Client: A phenylalanine in a target loop meets the third helix of my 63-residue minibinder. The target is the GAIN-B domain of human adhesion G-protein coupled receptor G6.

Target sequence: SHVNITTRNLALSVSSLLPGTNAISNFSIGLPSNNESYFQMDFESGQVDPLASVILPPNLLENLSPEDSVLVRRAQFTFFNKTGLFQDVGPQRKTLVSYVMACSIGNITIQNLKDPVQIKIKHTRTQEVHHPICAFWDLNKNKSFGGWNTSGCVAHRDSDASETVCLCNHFTHFGVLMDLPRSA

Starting binder: SDEEEEKEIKKNIKKAAKKFGFSKEQEKAMMNFIKGVDKITDNEKLTAEQKAKARKKLFKAFE

A model of the two together, with the target as the first chain:
């Protein structure tokens, strides 16, 4: 009940949802065990050391309006292997240090979640990441050129040198930023 | 090859369309988005600002 679409730069999975259930609790993406595709996507948490994963909150669909409940037919998960698409042109001193992971459900806006979505994302740099900052790509920032925004996202203390765990109260495109030291 | 990759993408978009009830417009939008991501990402000659302009156009078209 999933359809996966992959390229060298992107992995997209479309999955069925049933109204009133939370049938999908996990999504993960990693490197394949063979050369038949660019990425391997899994909904059963069977992957060892994935590049990114998403854990949906248990009550995600519980408080939908009747109108939104009719629209909840599918979930979409998108992983961006290369992050050139998310270059922030605004005045900022933070740099993106991770892959980008996105999720959405139907055409509805998911925000102000009581229980956050959990997103684990591997870092893309070899040097240690200090004080990671979880953020989302805000399409309206910088006169609609887009930019990173930290609202509604926090980094979990269980983050380590290779990955960050983000807790966010909305569904958007997620990444991890780091304040780079000033040149002496 | 790029031709085999595009053929596989198209096949899987059609499979998704059948399974989830996508319109022809939605199929085209999905294909355009996937190809647009690769085109912008793989173009080494684009500056960050040029990529930002292309990204804005790409995301608006996908909505």
């Amino acid at each position: 009940s999933h359809v996966n679409i992959t390229t060298r730069n992107l992995a997209l999975s479309v999955s069925s949802l049933l109204p009133g259930t939370n049938a999908i609790s996990n999504f993960s993406i990693g490197l394949p065990s063979n050369n038949e595709s660019y990425f391997q996507m899994d909904f059963e948490s069977g992957q060892v050391d994935p590049l990114a994963s998403v854990i949906l909150p248990p009550n995600l669909l519980e408080n939908l309006s009747p109108e939104d409940s009719v629209l909840v037919r599918r979930a979409q998960f998108t992983f961006f292997n290369k992050t050139g698409l998310f270059q922030d042109v605004g005045p900022q001193r933070k740099t993106l240090v991770s892959y980008v992971m996105a999720c959405s459900i139907g055409n509805i806006t998911i925000q102000n979640l009581k229980d956050p979505v959990q997103i684990k994302i591997k870092h893309t740099r070899t040097q240690e990441v200090h004080h990671p900052i979880c953020a989302f790509w805000d399409l309206n920032k910088n006169k609609s050129f887009g930019g990173w925004n930290t609202s509604g996202c926090v980094a979990h203390r269980d983050s380590d040198a290779s990955e960050t765990v983000c807790l966010c109260n909305h569904f958007t495109h997620f990444g991890v930023l780091m304040d780079l030291p000033r040149s002496a | 090859s790029d031709e085999e990759e595009e053929k596989e993408i198209k096949k899987n978009i059609k499979k998704a369309a059948k399974k989830f009830g996508f319109s022809k417009e939605q199929e085209k939008a999905m294909m355009n988005f996937i190809k647009g991501v690769d085109k912008i990402t793989d173009n080494e000659k684009l500056t960050a600002e040029q990529k930002a302009k292309a990204r804005k156009k790409l995301f608006k078209a996908f909505e």

Consultant: That is target F145. Every structure and outcome here comes from computation, not from an assay.

Client: Binder N12 only grazes target V3, N4 and I5. What does N12L do?

Consultant: Predicted binding is about unchanged, so the starting design stays. Leucine settles against target I5, but binder E5 and I9 lose target T7, perhaps cancelling the gain.

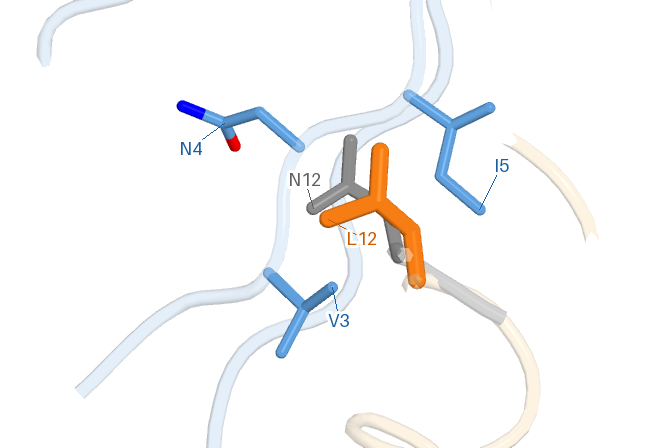
N12L beside V3, N4 and I5, with the old side chain gray, the new one orange and target residues blue. Throughout, dashed lines are the polar contacts of just the one model drawn; the text counts only contacts that most of the models share.

Client: And K19L, F22D, K53F and K56S? The originals touch target V3, R74, F145 and S144, respectively.

Consultant: The variant draws level in silico and is dropped. D22 forms a salt bridge with target R74 and S56 hydrogen-bonds to the target's S144 backbone, while L19 scarcely reaches V3. These changes may offset each other.

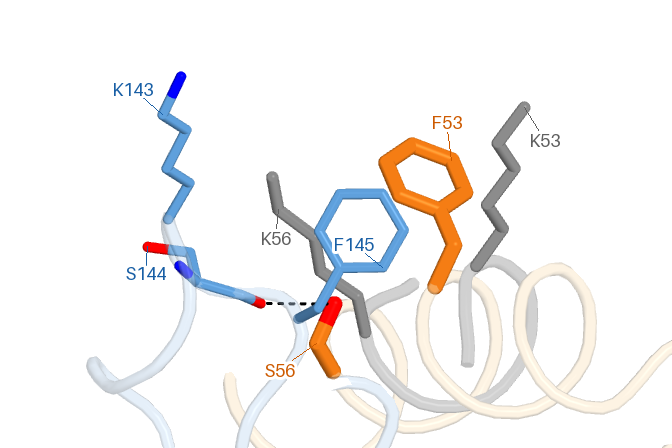
K56S and K53F near target K143, S144 and F145.

Client: Binder F62 hardly reaches target Q76. What about F62Y?

Consultant: It is predicted to bind better and becomes the best design so far. Tyrosine keeps the ring and adds a hydroxyl, and its new hydrogen bond to target Q76 probably explains the gain.

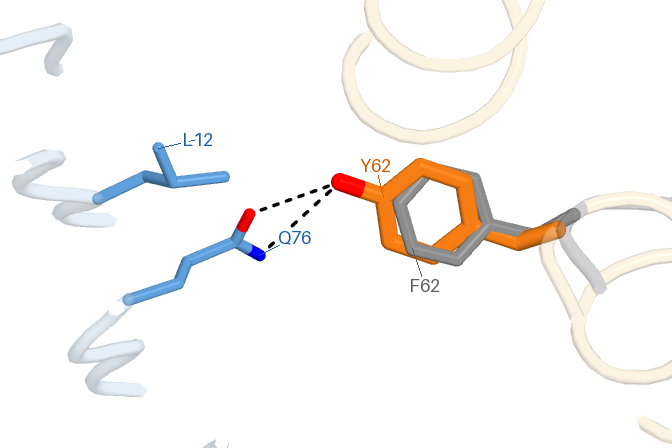
F62Y with target L12 and Q76.

Client: Take K53G, K56W and F59M. Both lysines touch target F145, K56 also meets K143 and S144, and F59 lies against target L85, F86, L139 and H173.

Consultant: This underperforms in silico and is discarded. G53 has no lasting contact, W56 rests on target L139 and S144 without the backbone bond to K143, and M59 trades target L85 for W137. Glycine may also loosen the helix, but the effects cannot be separated.

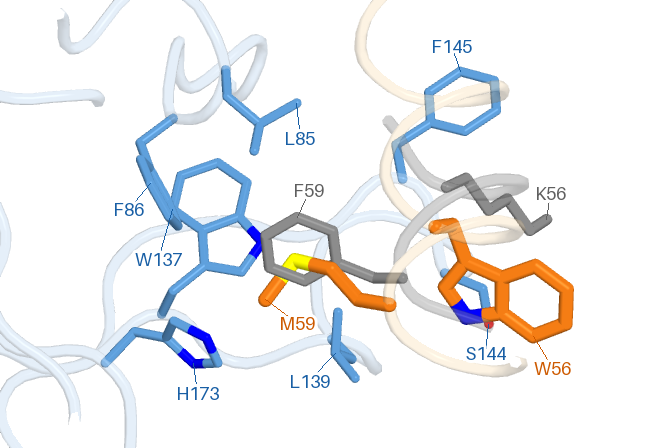
F59M and K56W among target L85, F86, L139, S144 and H173.

Client: What of F22L, E49D, A52L and F59L? F22 touches target V14 and R74, A52 touches target V89 and F145, E49 has no steady partner, and F59 sits as before.

Consultant: Predicted binding is slightly worse, so none is kept. L59 retains only target L139, and L22 only R74, while L52 keeps alanine's partners. Giving up the aromatic rings may thin the packing.

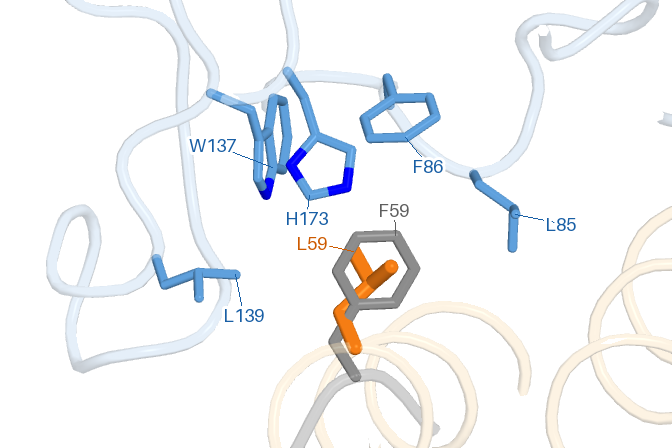
F59L with target L85, F86, W137, L139 and H173.

Client: Suppose F22L and A52L come with I13T and D38S? I13 skims target I5, and D38 hydrogen-bonds to target T7 and N9.

Consultant: The prediction hardly moves, and the variant is set aside. L52 now reaches target L85 and W137 instead of F145, while S38 keeps only the N9 bond. Gains and losses plausibly balance.

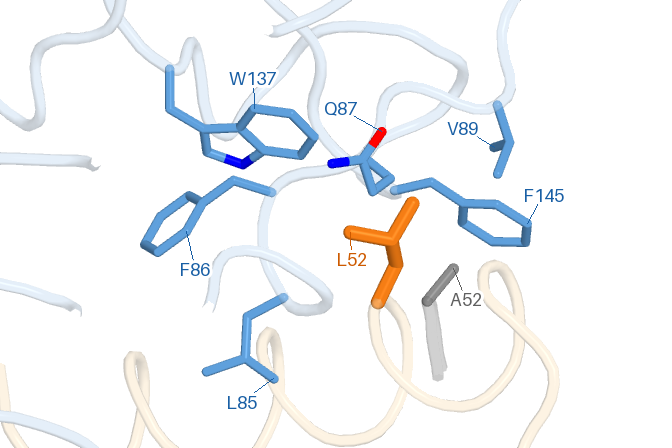
A52L near target L85, V89, W137 and F145.

Client: In the second helix, binder T41 leans on target N9 and K82. How does T41N fare?

Consultant: It ties in silico, so threonine stays. Asparagine bonds to the target backbone at G84 and L85, but binder D38 and D42 lose hydrogen bonds, which may erase the benefit.

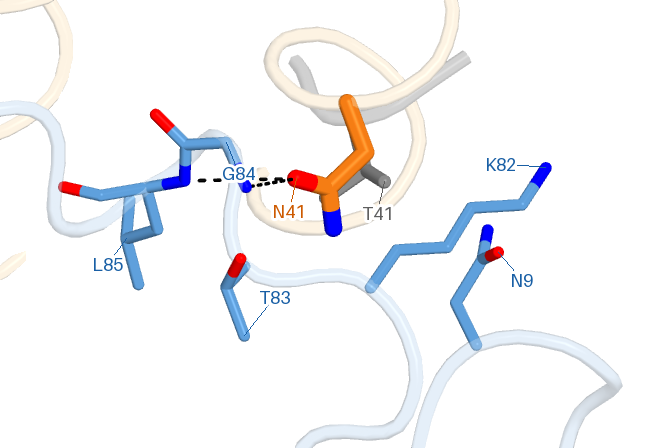
T41N beside target N9, K82, G84 and L85.

Client: And F59L alone, replacing the ring against target L85, F86, L139 and H173?

Consultant: It is predicted to bind worse, and F59 remains. Leucine loses target L85 while keeping the rest. With the edit isolated, the likely lesson is that this largely hydrophobic patch prefers a broad aromatic side chain.

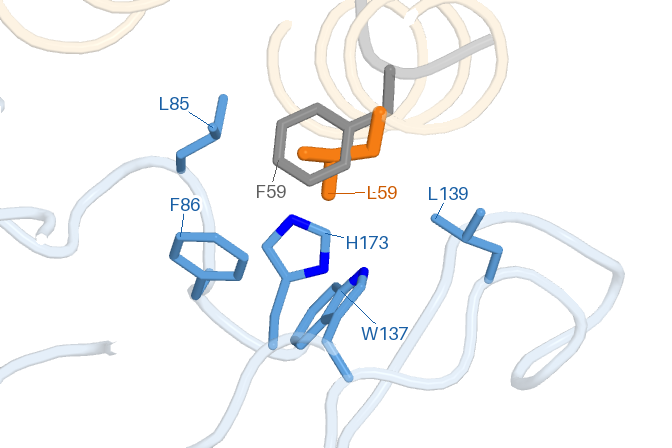
F59L amid target L85, F86, W137, L139 and H173.

Client: Consider F22K, D38H, T41F and R55F. Binder F22, D38 and T41 sit as described; R55 bonds to the target backbone at L85 and Q87 and lies against W137.

Consultant: The variant is predicted to bind far worse and is dropped. It cannot be placed reliably on the target, so no contacts explain the result. Losing arginine's backbone bonds is one possible cause, but any of the edits could contribute.

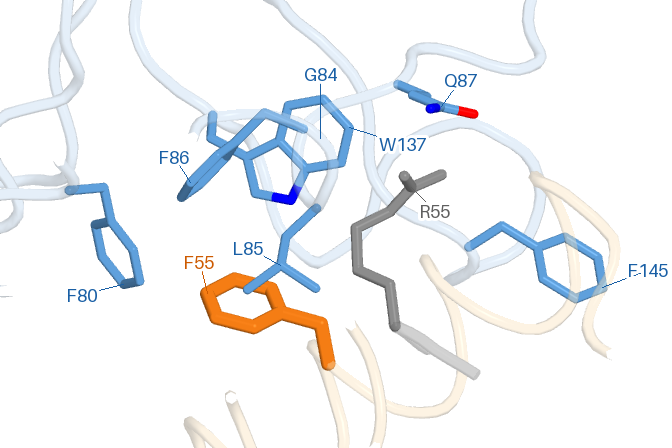
R55F with target L85, Q87, W137 and F145.

Client: What about K35M, A52L and E63P? K35 lacks a regular partner, A52 meets target V89 and F145, and E63 brushes target L139.

Consultant: Together they slightly outperform in silico, and all carry forward. The edited positions keep the same partners, so the contacts give no clear reason. Leucine might fill the space more fully, though earlier variants containing A52L show no gain.

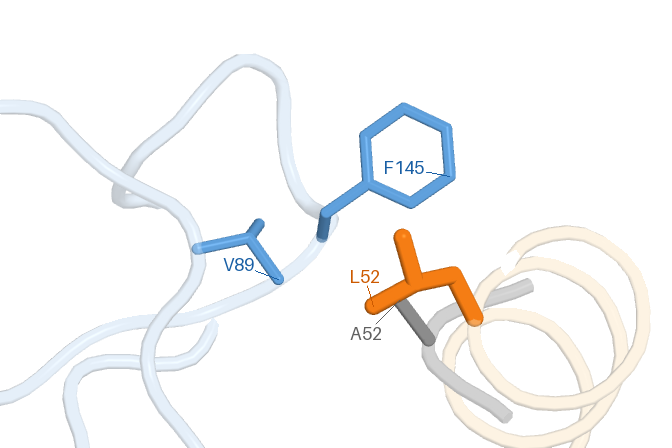
A52L beside target V89 and F145.

Client: Then N12W, K15V, V37N and L52W? On the target, the old residues touch I5, V3, the L10 and L85 pair, and the V89 and F145 pair, respectively.

Consultant: Expected binding is much the same, so the best design so far stands. W12 and V15 keep the same partners. N37 bonds to the target backbone at K82, G84 and L85, and W52 at S144 and F145. These bonds may merely repay lost hydrophobic contact.

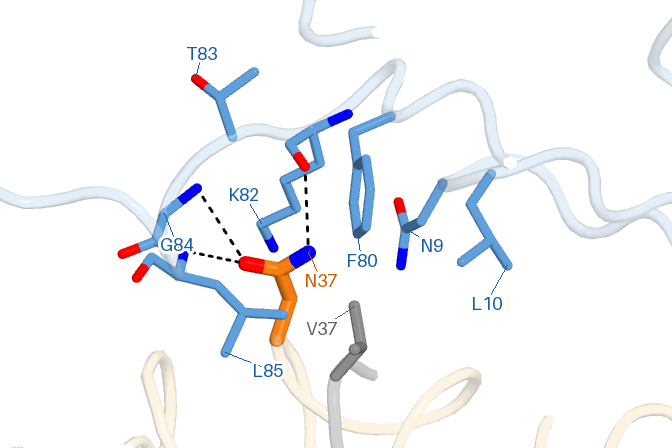
V37N near target L10, K82, G84 and L85.

Client: How about N12L, F22M, Q26E and T41L? Q26 lies just within reach of target R74 and N107. Binder N12 touches target I5, F22 touches V14 and R74, and T41 touches N9 and K82.

Consultant: This is predicted to bind better and becomes the best design so far. E26 makes a salt bridge with target R74 and a hydrogen bond to N107. Binder L12 spans target V3 and I5, M22 keeps R74, and L41 meets N9 and G84. Charge pairing and added hydrophobic contact could both help. N12L alone is neutral in the starting design, and no single edit can take the credit.

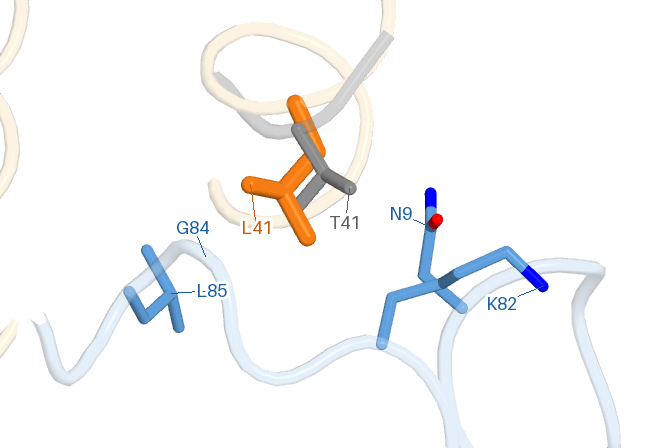
T41L with target N9, K82, G84 and L85.

Client: What follows from L12M, I34L and V37T? Binder L12 touches target V3 and I5, I34 touches I5, and V37 touches L10.

Consultant: The variant underperforms in silico and is not kept. M12 loses target V3, L34 shifts to target T7, L10 and L12, and T37 adds target L85. Binder I9 also leaves I5, so poorer coverage of that hydrophobic strand may be responsible.

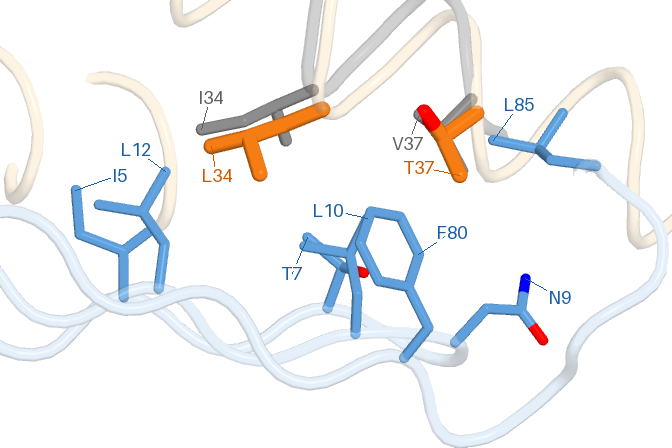
I34L and V37T among target I5, T7, L10, L12 and L85.

Client: And I9V, I13S, K39E and E49D? I9 rests on target I5, I13 grazes it, and the others have no stable contact.

Consultant: Predicted binding is better, making this the best design so far. Contacts at the edited positions are unchanged and do not explain it. Elsewhere, binder D2 gains a salt bridge with target R8, while Y62 loses its bond to target Q76, perhaps reflecting a small repositioning.

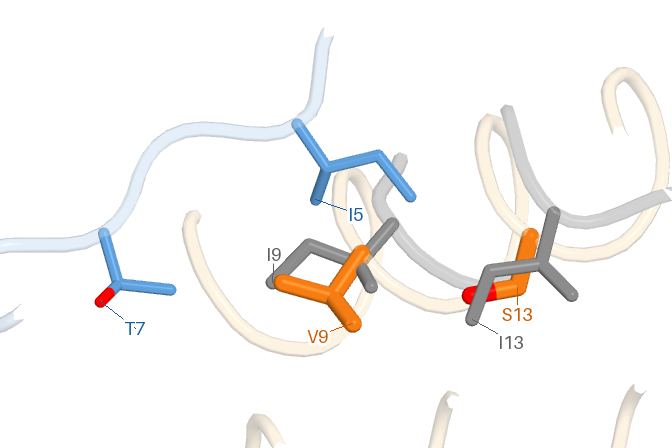
I9V and I13S beside target I5 and T7.

Client: Binder E5 touches target T7 and engages both the charge and the backbone of R8. What does E5N do?

Consultant: It makes little difference in silico, and E5 stays. Asparagine only skims target T6, T7 and R8, suggesting that this salt bridge is dispensable.

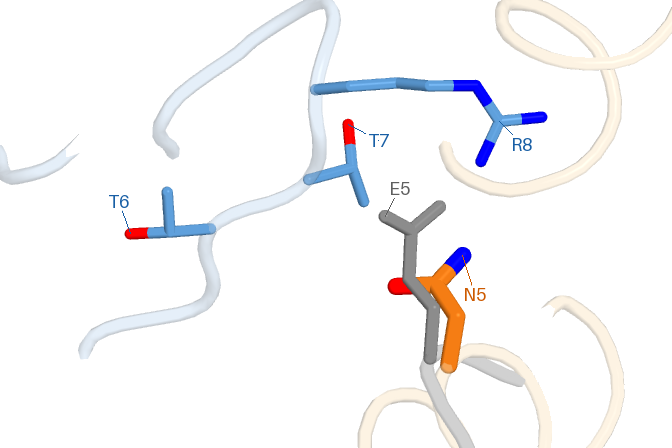
E5N near target T6, T7 and R8.

Client: And E5W, replacing that same glutamate beside target T7 and R8?

Consultant: It is predicted to bind slightly worse and is dropped. Tryptophan keeps only target T7, and binder D2 loses its bridge to R8. Since asparagine is tolerated, bulk seems a likelier cause than the missing charge.

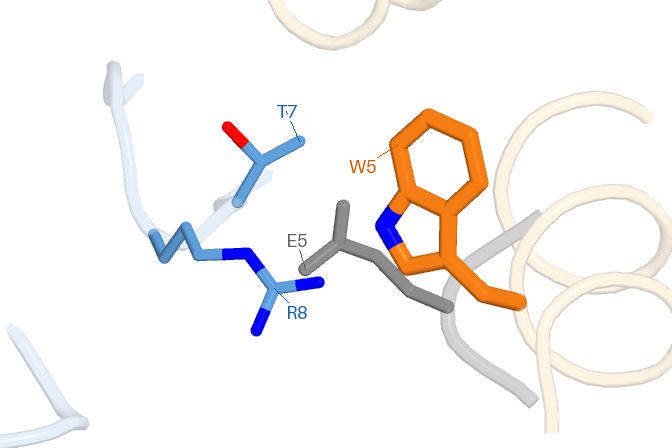
E5W with target T7 and R8.

Client: Which design is best overall?

Consultant: The one carrying I9V, N12L, I13S, F22M, Q26E, K35M, K39E, T41L, E49D, A52L, F62Y and E63P. It is predicted to bind far better than the start, with a confidently modelled interface.

Final binder: SDEEEEKEVKKLSKKAAKKFGMSKEEEKAMMNFIMGVDEILDNEKLTADQKLKARKKLFKAYP

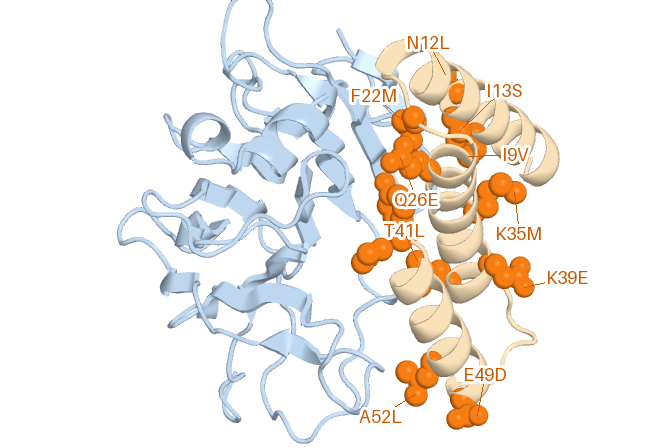
The final complex, with the target pale blue, the binder pale orange and side chains that differ from the start as orange spheres.

Client: What does this target want from a binder?

Consultant: The predictions favor phenylalanine at binder position 59 against target L85, F86, L139 and H173, with binder R55 bonding to the nearby backbone and L52 and K56 meeting target F145. Hydrophobic side chains at binder 9, 12, 20 and 34 cover the target strand bearing V3 and I5. Acidic residues face the target's arginines, E26 at R74 and D2, D38 and D42 at R8, though their individual worth is untested. Tyrosine is favored at 62, even if its hydrogen bond does not persist.

The predictions argue against leucine at 59, tryptophan at 5, and the combination of F22K, D38H, T41F and R55F. Asparagine at 37 or 41 adds backbone bonds without a computed gain, so weigh each new contact against those it displaces.